# Reading a nanobody interface, mutant by mutant, on an HTH cro/C1-type domain protein

The surface covered here is a mixed one: a patch of prolines and other apolar residues lies beside an acidic pair. The target is an HTH cro/C1-type domain-containing protein from Sphingobacteriaceae, and the binder is a nanobody. All structures and all outcomes below are computed: they are a structure prediction model's view of the interface, not measured in a lab.

Target: MAVHQGDIIERVIRRQGHSLTDLAKLTGVNRRSIYNWFLQPKLKPENIIKIGQAIHHDFSVEFPAQFVPEDFIVPEKPAMVKEETFDAWKEKYIDLLERYNLLLRIANGEVQVPAMHLKSENSASDLIAGS

Starting nanobody: QVQLQESGGGLVQPGGSLRLSCAASGSIFSLLVFGWYRQVPGKERELVATITSRGRTHFADSARGRFTISRGNAKNTVYLQMNNLKPEDTAVYYCWSRLPGNPENKTWGQGTQVTVSS

The two are predicted to dock like this:
């Protein structure tokens, strides 16, 4: 039986109570692109991950041959017990995301390692210690 | 860069068993998702099994109940145990690995031939 991924994904989104407008806001993608995704029997896997992360749904339940639950995990925001400054926290968070993304790309063989990234690895420890 | 080397293929009679191995190079073994695809000449590759970094497994319908997949983190190796083999299991078996969140960016091994014939 042929699987239409766009239909399945749209049904999950409707079951959770999201509209196309809501999904556009959550993913940061224009509504026309989302509409086109639902028409496709097969979507690019990165778009399915983007949707699942945005609506907090593990699409490995629907598509277990393609995905694992770990594909849909996003970093949680730290619980802030005390805060020094909001702007400093924002900059630290952005830096951690960029370094995490770079480390994933290095591990996947997409880029060569710049020496300076390997020497600045203590950011996650600092965030935990600040709680 | 991760490199994968399959071994353990061969010729076996129907009903027999084989154990495939996929040795991975590199220090990120514990982060990777692994799986096995197989390919019959002239056909597209098809999924056989996957195993996550946390050890969760998935099997294609054709493999469920007959195959198991495991990972030996101390040896950086993933294993596919194939039992009750049938002639339709004859194919080249490819190990692959990827990071979570990156399903299109797989590293593939060179393949190992499995032949099931009477």
């Amino acid at each position: 039986m042929a699987v239409h991924q766009g239909d399945i994904i749209e049904r999950v989104i409707r079951r959770q109570g999201h509209s196309l407008t809501d999904l556009a806001k959550l993913t940061g993608v224009n509504r026309r692109s989302i509409y086109n995704w639902f028409l496709q029997p097969k979507l690019k896997p990165e778009n399915i991950i983007k949707i699942g992360q945005a609506i907090h749904h593990d699409f490995s339940v629907e598509f277990p041959a393609q995905f694992v639950p770990e594909d849909f995990i996003v970093p949680e925001k730290p619980a802030m017990v005390k805060e020094e400054t909001f702007d400093a926290w924002k900059e630290k968070y952005i830096d951690l995301l960029e370094r995490y993304n770079l480390l994933l790309r290095i591990a996947n063989g997409e880029v060569q390692v710049p020496a300076m990234h390997l020497k600045s690895e203590n950011s996650a420890s600092d965030l935990i210690a600040g709680s | 860069q991760v490199q994968l080397q399959e071994s353990g293929g061969g010729l076996v009679q129907p009903g027999g068993s084989l154990r495939l191995s996929c040795a991975a190079s590199g220090s990120i073994f514990s982060l990777l998702v692994f799986g096995w695809y197989r390919q019959v000449p002239g056909k597209e590759r098809e999924l056989v099994a996957t195993i996550t970094s946390r050890g969760r497994t998935h099997f294609a319908d054709s493999a469920r109940g007959r195959f198991t997949i495991s990972r030996g983190n101390a040896k950086n190796t993933v294993y596919l145990q194939m039992n009750n083999l049938k002639p339709e299991d004859t194919a080249v078996y490819y190990c692959w690995s990827r990071l979570p969140g990156n399903p299109e960016n797989k590293t593939w091994g060179q393949g190992t031939q499995v032949t099931v014939s009477s």

Numbering is sequential along each chain. On the target, the apolar patch is P45, I49, P64, A65, F67, V68 and P69, and the acidic pair is E70 and D71. In the starting pose, CDR1 and CDR2 lean on the loop around P64 to E70, with V33 against V68 and T52 hydrogen-bonded to E70. In CDR3, R98 forms a salt bridge with D71, and P103 rests on P45, I49 and F67. "The reference" always means the best design so far.

## 1. H58N + L99P

This mutant, changing one CDR2 and one CDR3 residue, is expected to be a much weaker binder than the reference. H58 had been resting on the target's P64 and L99 on its L104; now the model finds no reliable placement. Proline's rigidity in CDR3 may contribute, but the pair cannot be separated. The reference stays.

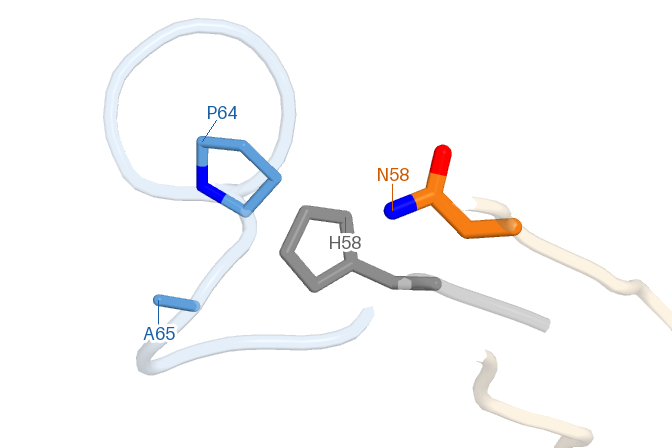
Close-up of H58N with target residues P64 and A65; old side chain gray, new one orange, target blue. The close-ups each come from a single predicted structure, whose polar contacts are dashed; the text goes by what most predictions agree on, which may be fewer bonds.

## 2. R98M + N105S

Two CDR3 mutations, and the mutant scores far below the reference, which is kept. R98 had paired its positive charge with D71, while N105 only grazed the target's N108. Methionine is uncharged, so losing the salt bridge is the likelier cause, though N105S came along too. No dependable pose remains.

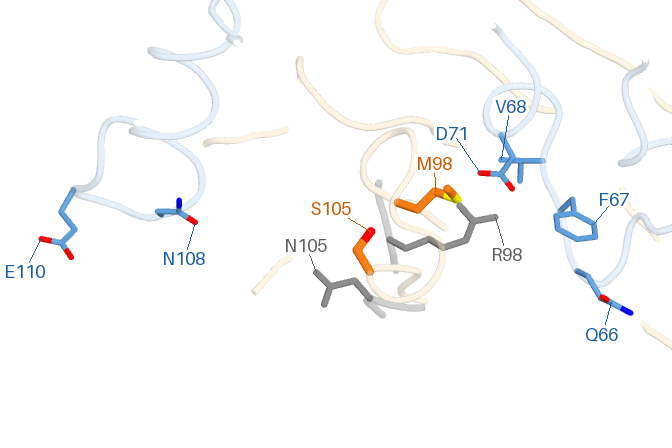
Close-up of R98M and N105S with target residues Q66, F67, V68, D71, N108 and E110.

## 3. T52V + R98K + L99I + E104D

This quadruple mutant is predicted to weaken binding greatly, so the reference is unchanged. In CDR2, T52 touched V68 and hydrogen-bonded to E70, a bond valine's side chain cannot make. In CDR3, R98 bridged to D71, L99 met L104 and E104 met P45. Lysine keeps the charge and aspartate keeps the acid, so the culprit stays unclear.

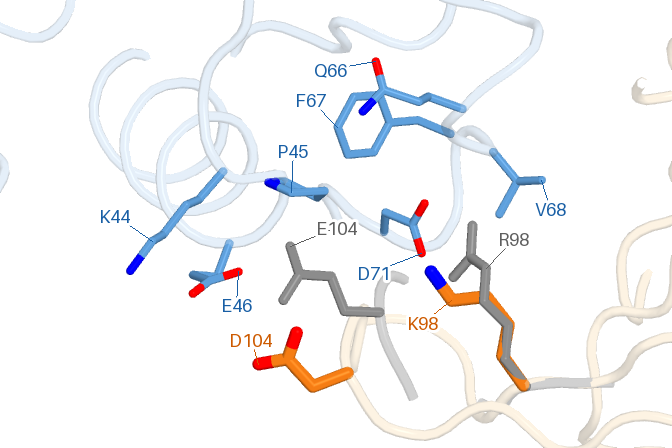
R98K and E104D laid onto the earlier design's pose, with target residues K44, P45, E46, Q66, F67, V68 and D71.

## 4. I28R + R56T + L99F + P103V

This mutant is predicted to be beneficial and becomes the new reference. In CDR3, V103 still covers P45 and F67 but gives up I49. F99 no longer holds L104, and in CDR2 T56 loses the contact R56 had with P69. R28, in CDR1, has no steady partner, as I28 had none. The pose shifts, and these contacts, mostly losses, don't explain the gain or say which mutation earns it.

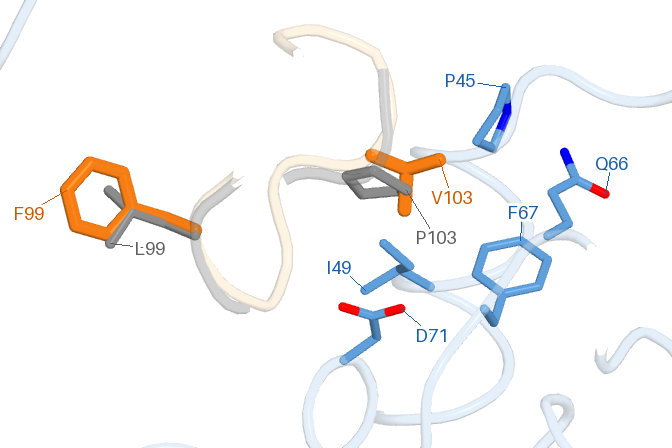
Close-up of P103V and L99F, old binder laid onto the new pose, with target residues P45, I49, Q66, F67 and D71.

## 5. P100N

Swapping this CDR3 proline for asparagine is predicted to be deleterious, and the reference is retained. Both residues rest on the target's E70, although the pose moves. Asparagine is more polar and lacks proline's rigidity, which may matter, but the contact itself gives no clear reason.

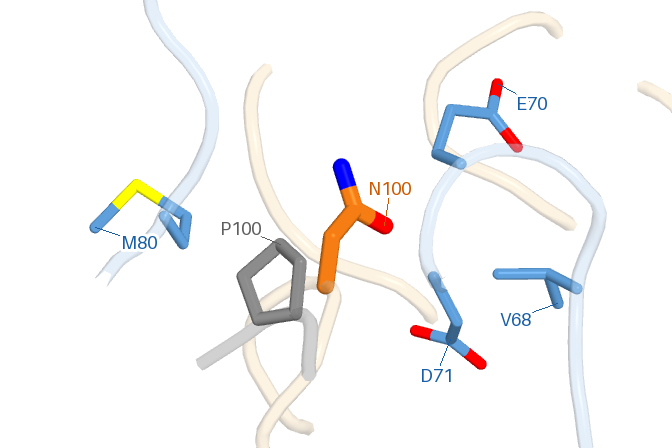
Close-up of P100N with target residues V68, E70, D71 and M80.

## 6. V33T + S53G

With one mutation in CDR1 and one in CDR2, this mutant is expected to have reduced affinity; the reference holds. T33 still touches V68, and G53 still only brushes E70, in a shifted pose. A plausible inference is that threonine, being more polar, suits apolar V68 less well than valine. The effect of S53G is not isolated.

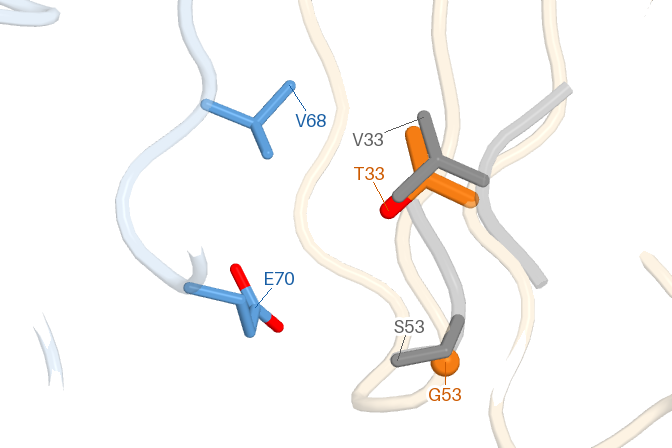
Close-up of V33T and S53G with target residues V68 and E70.

## 7. S53P + P100V

This pair, in CDR2 and CDR3, scores above the reference and replaces it. On the target side little changes: P53 grazes E70 as S53 did, and V100 rests on E70 as P100 did. The pose shifts again. Since the listed contacts are the same before and after, they don't account for the improvement, and the two mutations share the credit.

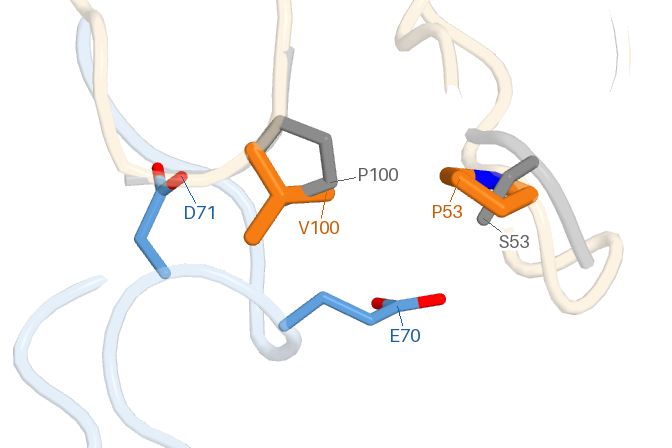
Close-up of P100V and S53P with target residues E70 and D71.

## 8. T50D + R54Y + R98Q + V103I

Mutating two CDR2 and two CDR3 positions is expected to give a far weaker binder, and the reference stands. T50 lightly touched V68, R54 rested on E70, R98 bridged to D71 and V103 covered P45 and F67. The mutant strips two positive charges facing acidic residues and adds a negative one at position 50, a likely but unseparated cause of the lost pose.

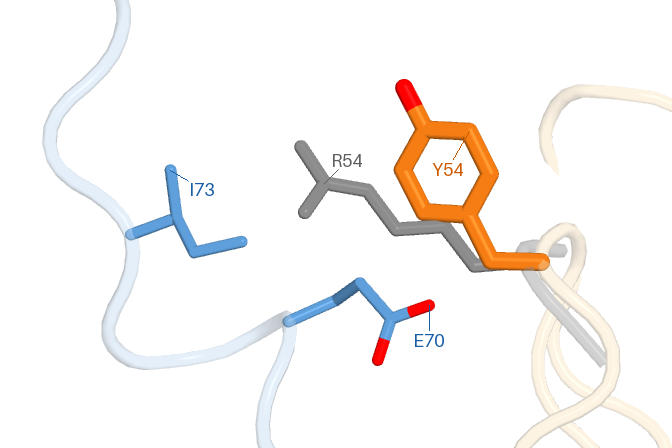
R54Y laid onto the earlier design's pose, with target residues E70 and I73.

## 9. R98N

Here R98 changes alone, and the mutant scores far below the reference, which is unchanged. Arginine's salt bridge with D71 is the contact at stake. Asparagine is shorter and neutral, so it cannot replace that charge pairing, and the model loses confidence in the whole placement. This is much cleaner evidence than the earlier combinations gave.

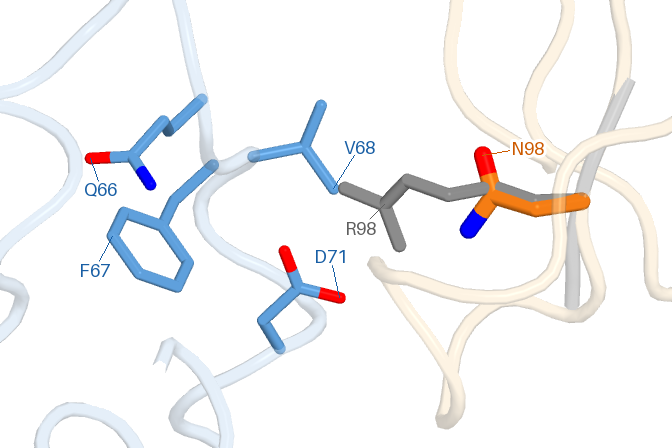
R98N laid onto the earlier design's pose, with target residues Q66, F67, V68 and D71.

## 10. V103K

A single CDR3 mutation, and it is predicted to weaken binding severely; V103 is kept. The valine sat against P45 and F67, an apolar spot on the target. Lysine brings a long, charged side chain there, which probably carries a cost in burying charge. No trustworthy pose survives.

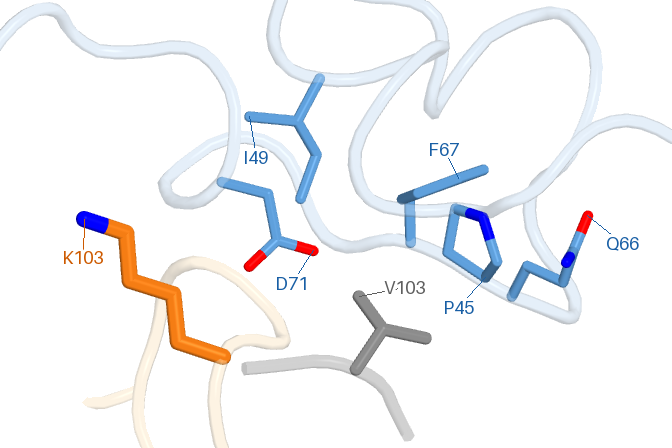
V103K laid onto the earlier design's pose, with target residues P45, I49, Q66, F67 and D71.

## 11. T50V + P53A + R98M + E104D

This mutant is predicted to be strongly deleterious, leaving the reference in place. T50 and P53 in CDR2 made only light contact, with V68 and E70. In CDR3, E104 lay on P45, close to the like-charged E46, and R98 bridged to D71. Removing the arginine's charge is the most probable reason, given what R98N does alone, but the other three mutations are not cleared.

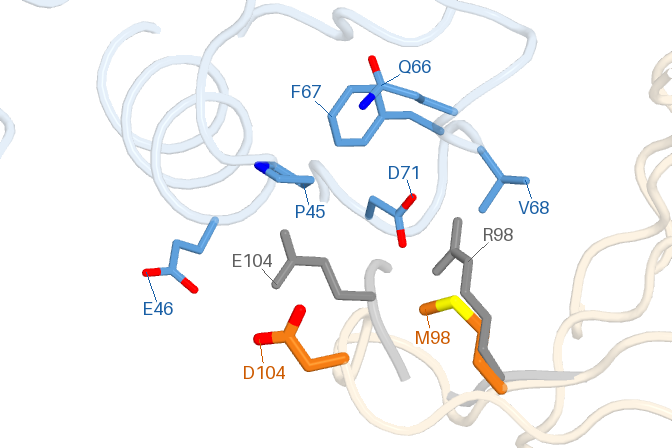
R98M and E104D laid onto the earlier design's pose, with target residues P45, E46, Q66, F67, V68 and D71.

## 12. R98Y

Tyrosine in place of the CDR3 arginine is expected to reduce affinity sharply, and the reference remains. Unlike asparagine, tyrosine is large and aromatic, yet it too lacks the positive charge that R98 offers D71. The inference is that bulk does not compensate for charge here. Once more, the model cannot place the binder with confidence.

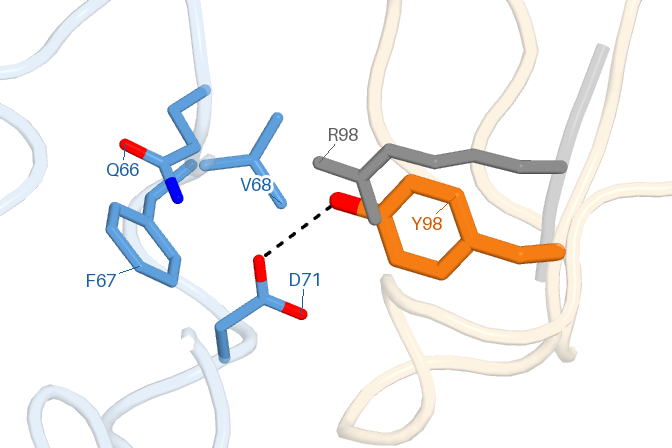
Close-up of R98Y with target residues Q66, F67, V68 and D71.

## 13. H58V + V103L

This CDR2 and CDR3 pair scores far below the reference, so neither mutation is carried forward. H58 had covered P64, and V103 had covered P45 and F67. Both replacements are apolar, so polarity offers no easy explanation at position 103. Leucine's extra size may fit poorly, but H58V could equally be responsible.

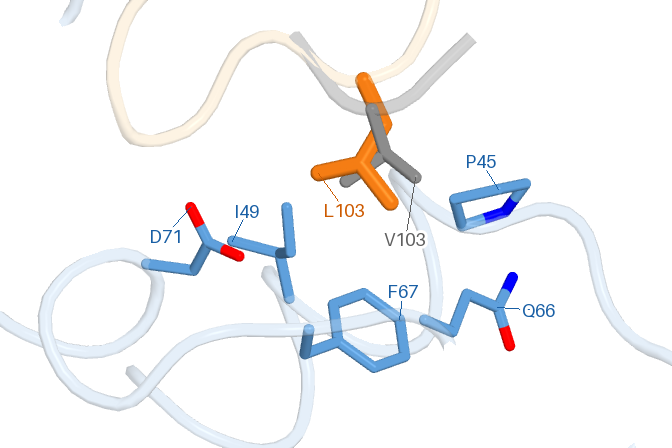
Close-up of V103L with target residues P45, I49, Q66, F67 and D71.

## 14. T52K + R54Q + R98K + E104D

This mutant is predicted to weaken binding by a wide margin; the reference is untouched. T52 had met V68 and hydrogen-bonded to E70, and R54 had rested on E70. R98 bridged to D71, and E104 sat on P45. Positive charge is moved around rather than simply removed, so charge alone doesn't explain the collapse, and no single mutation can be blamed.

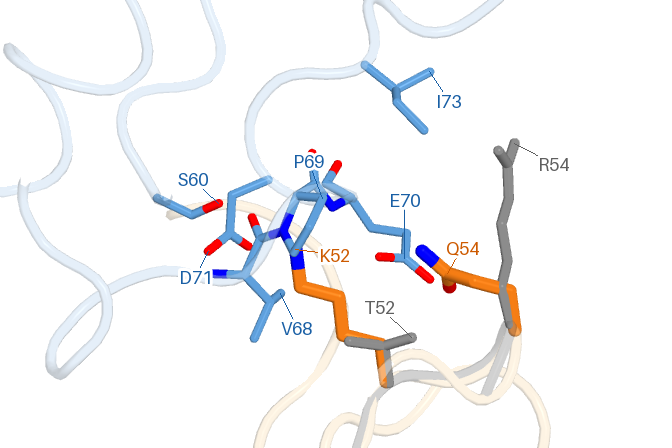
T52K and R54Q laid onto the earlier design's pose, with target residues S60, V68, P69, E70, D71 and I73.

## 15. R54K + R98M + G101E + E104I

One CDR2 and three CDR3 mutations make a mutant expected to be a far weaker binder, and the reference carries on. R54 rested on E70, E104 on P45, and G101 gave D71 a backbone hydrogen bond. G101E puts a negative charge near D71 while R98M removes the positive one, a likely double penalty, though it is not isolated.

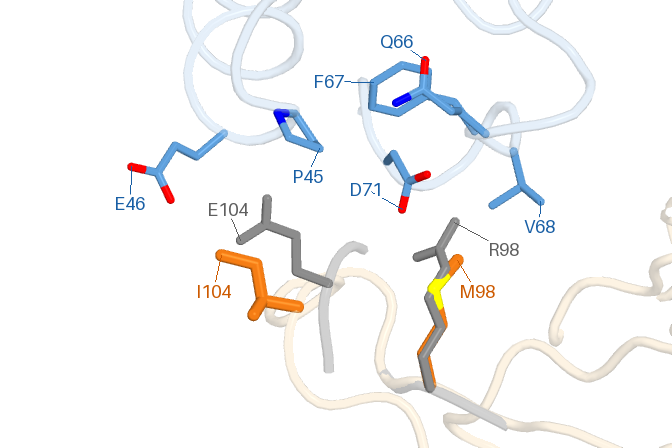
R98M and E104I laid onto the earlier design's pose, with target residues P45, E46, Q66, F67, V68 and D71.

## 16. P53R + H58F

These two CDR2 mutations are predicted to be deleterious, and the reference keeps P53 and H58. R53 still only brushes E70, so its added positive charge gains no firm partner. F58 still rests on P64. The pose shifts, but the contacts don't reveal which mutation does the harm.

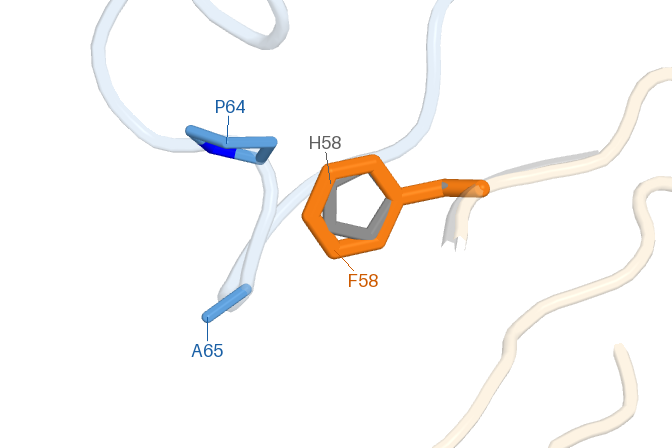
Close-up of H58F, old binder laid onto the new pose, with target residues P64 and A65.

## 17. N102L

This single CDR3 mutation is predicted to strengthen binding greatly, and it becomes the new reference. N102 had no steady partner; L102 settles against the target's W89, K90 and Y93. The pose also shifts, and R28 now touches I94 and forms salt bridges with D95 and E98. An apolar side chain beside two aromatic residues is a likely reason, helped by R28's new partners.

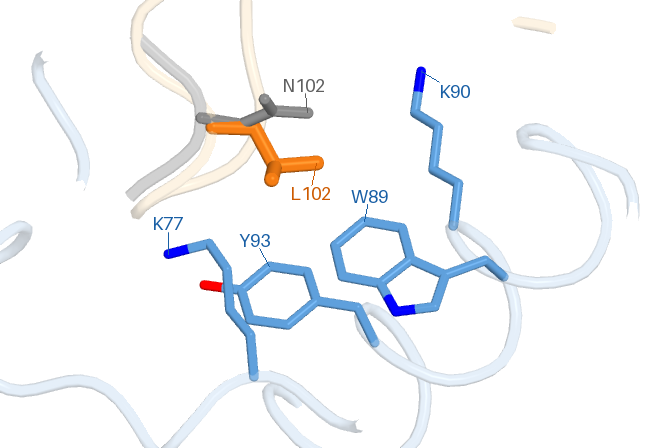
Close-up of N102L, old binder laid onto the new pose, with target residues K77, W89, K90 and Y93.

## The best design

The N102L mutant is the overall best, and it is expected to be a far stronger binder than the starting nanobody.

Final nanobody: QVQLQESGGGLVQPGGSLRLSCAASGSRFSLLVFGWYRQVPGKERELVATITPRGTTHFADSARGRFTISRGNAKNTVYLQMNNLKPEDTAVYYCWSRFVGLVENKTWGQGTQVTVSS

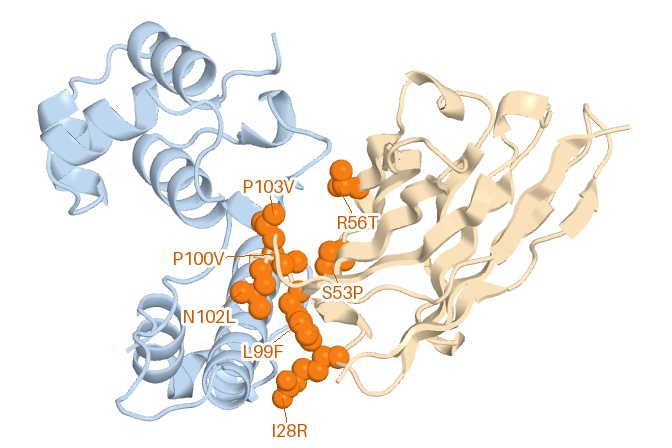
The whole final complex, target pale blue and binder pale orange, with side chains that differ from the start as orange spheres.

## What this target wants from a binder

The predictions favor arginine at position 98, facing D71. Neutral asparagine and tyrosine each fail there alone. Lysine was tried only in combinations, so it remains doubtful rather than excluded.

At 102 they favor an apolar side chain against W89, K90 and Y93, the clearest single gain. Position 103 wants a modest apolar residue over P45 and F67: valine works, lysine alone does not, and isoleucine and leucine fail only alongside other mutations. Position 28 suits arginine once the pose brings D95 and E98 within reach.

Around V68 and E70, keeping V33, T52 and R54 is the cautious choice, since every mutant changing them scores lower, though never through that change alone. The same caution covers H58 on P64 and E104 on P45, even with E46 close by. At 100, valine sits in a favored pair, while asparagine alone is predicted to be unfavorable.

What to avoid, then, is losing the positive charge opposite D71, placing a positive charge on the P45 and F67 patch, and changing several contact residues at once, which makes a failure hard to interpret.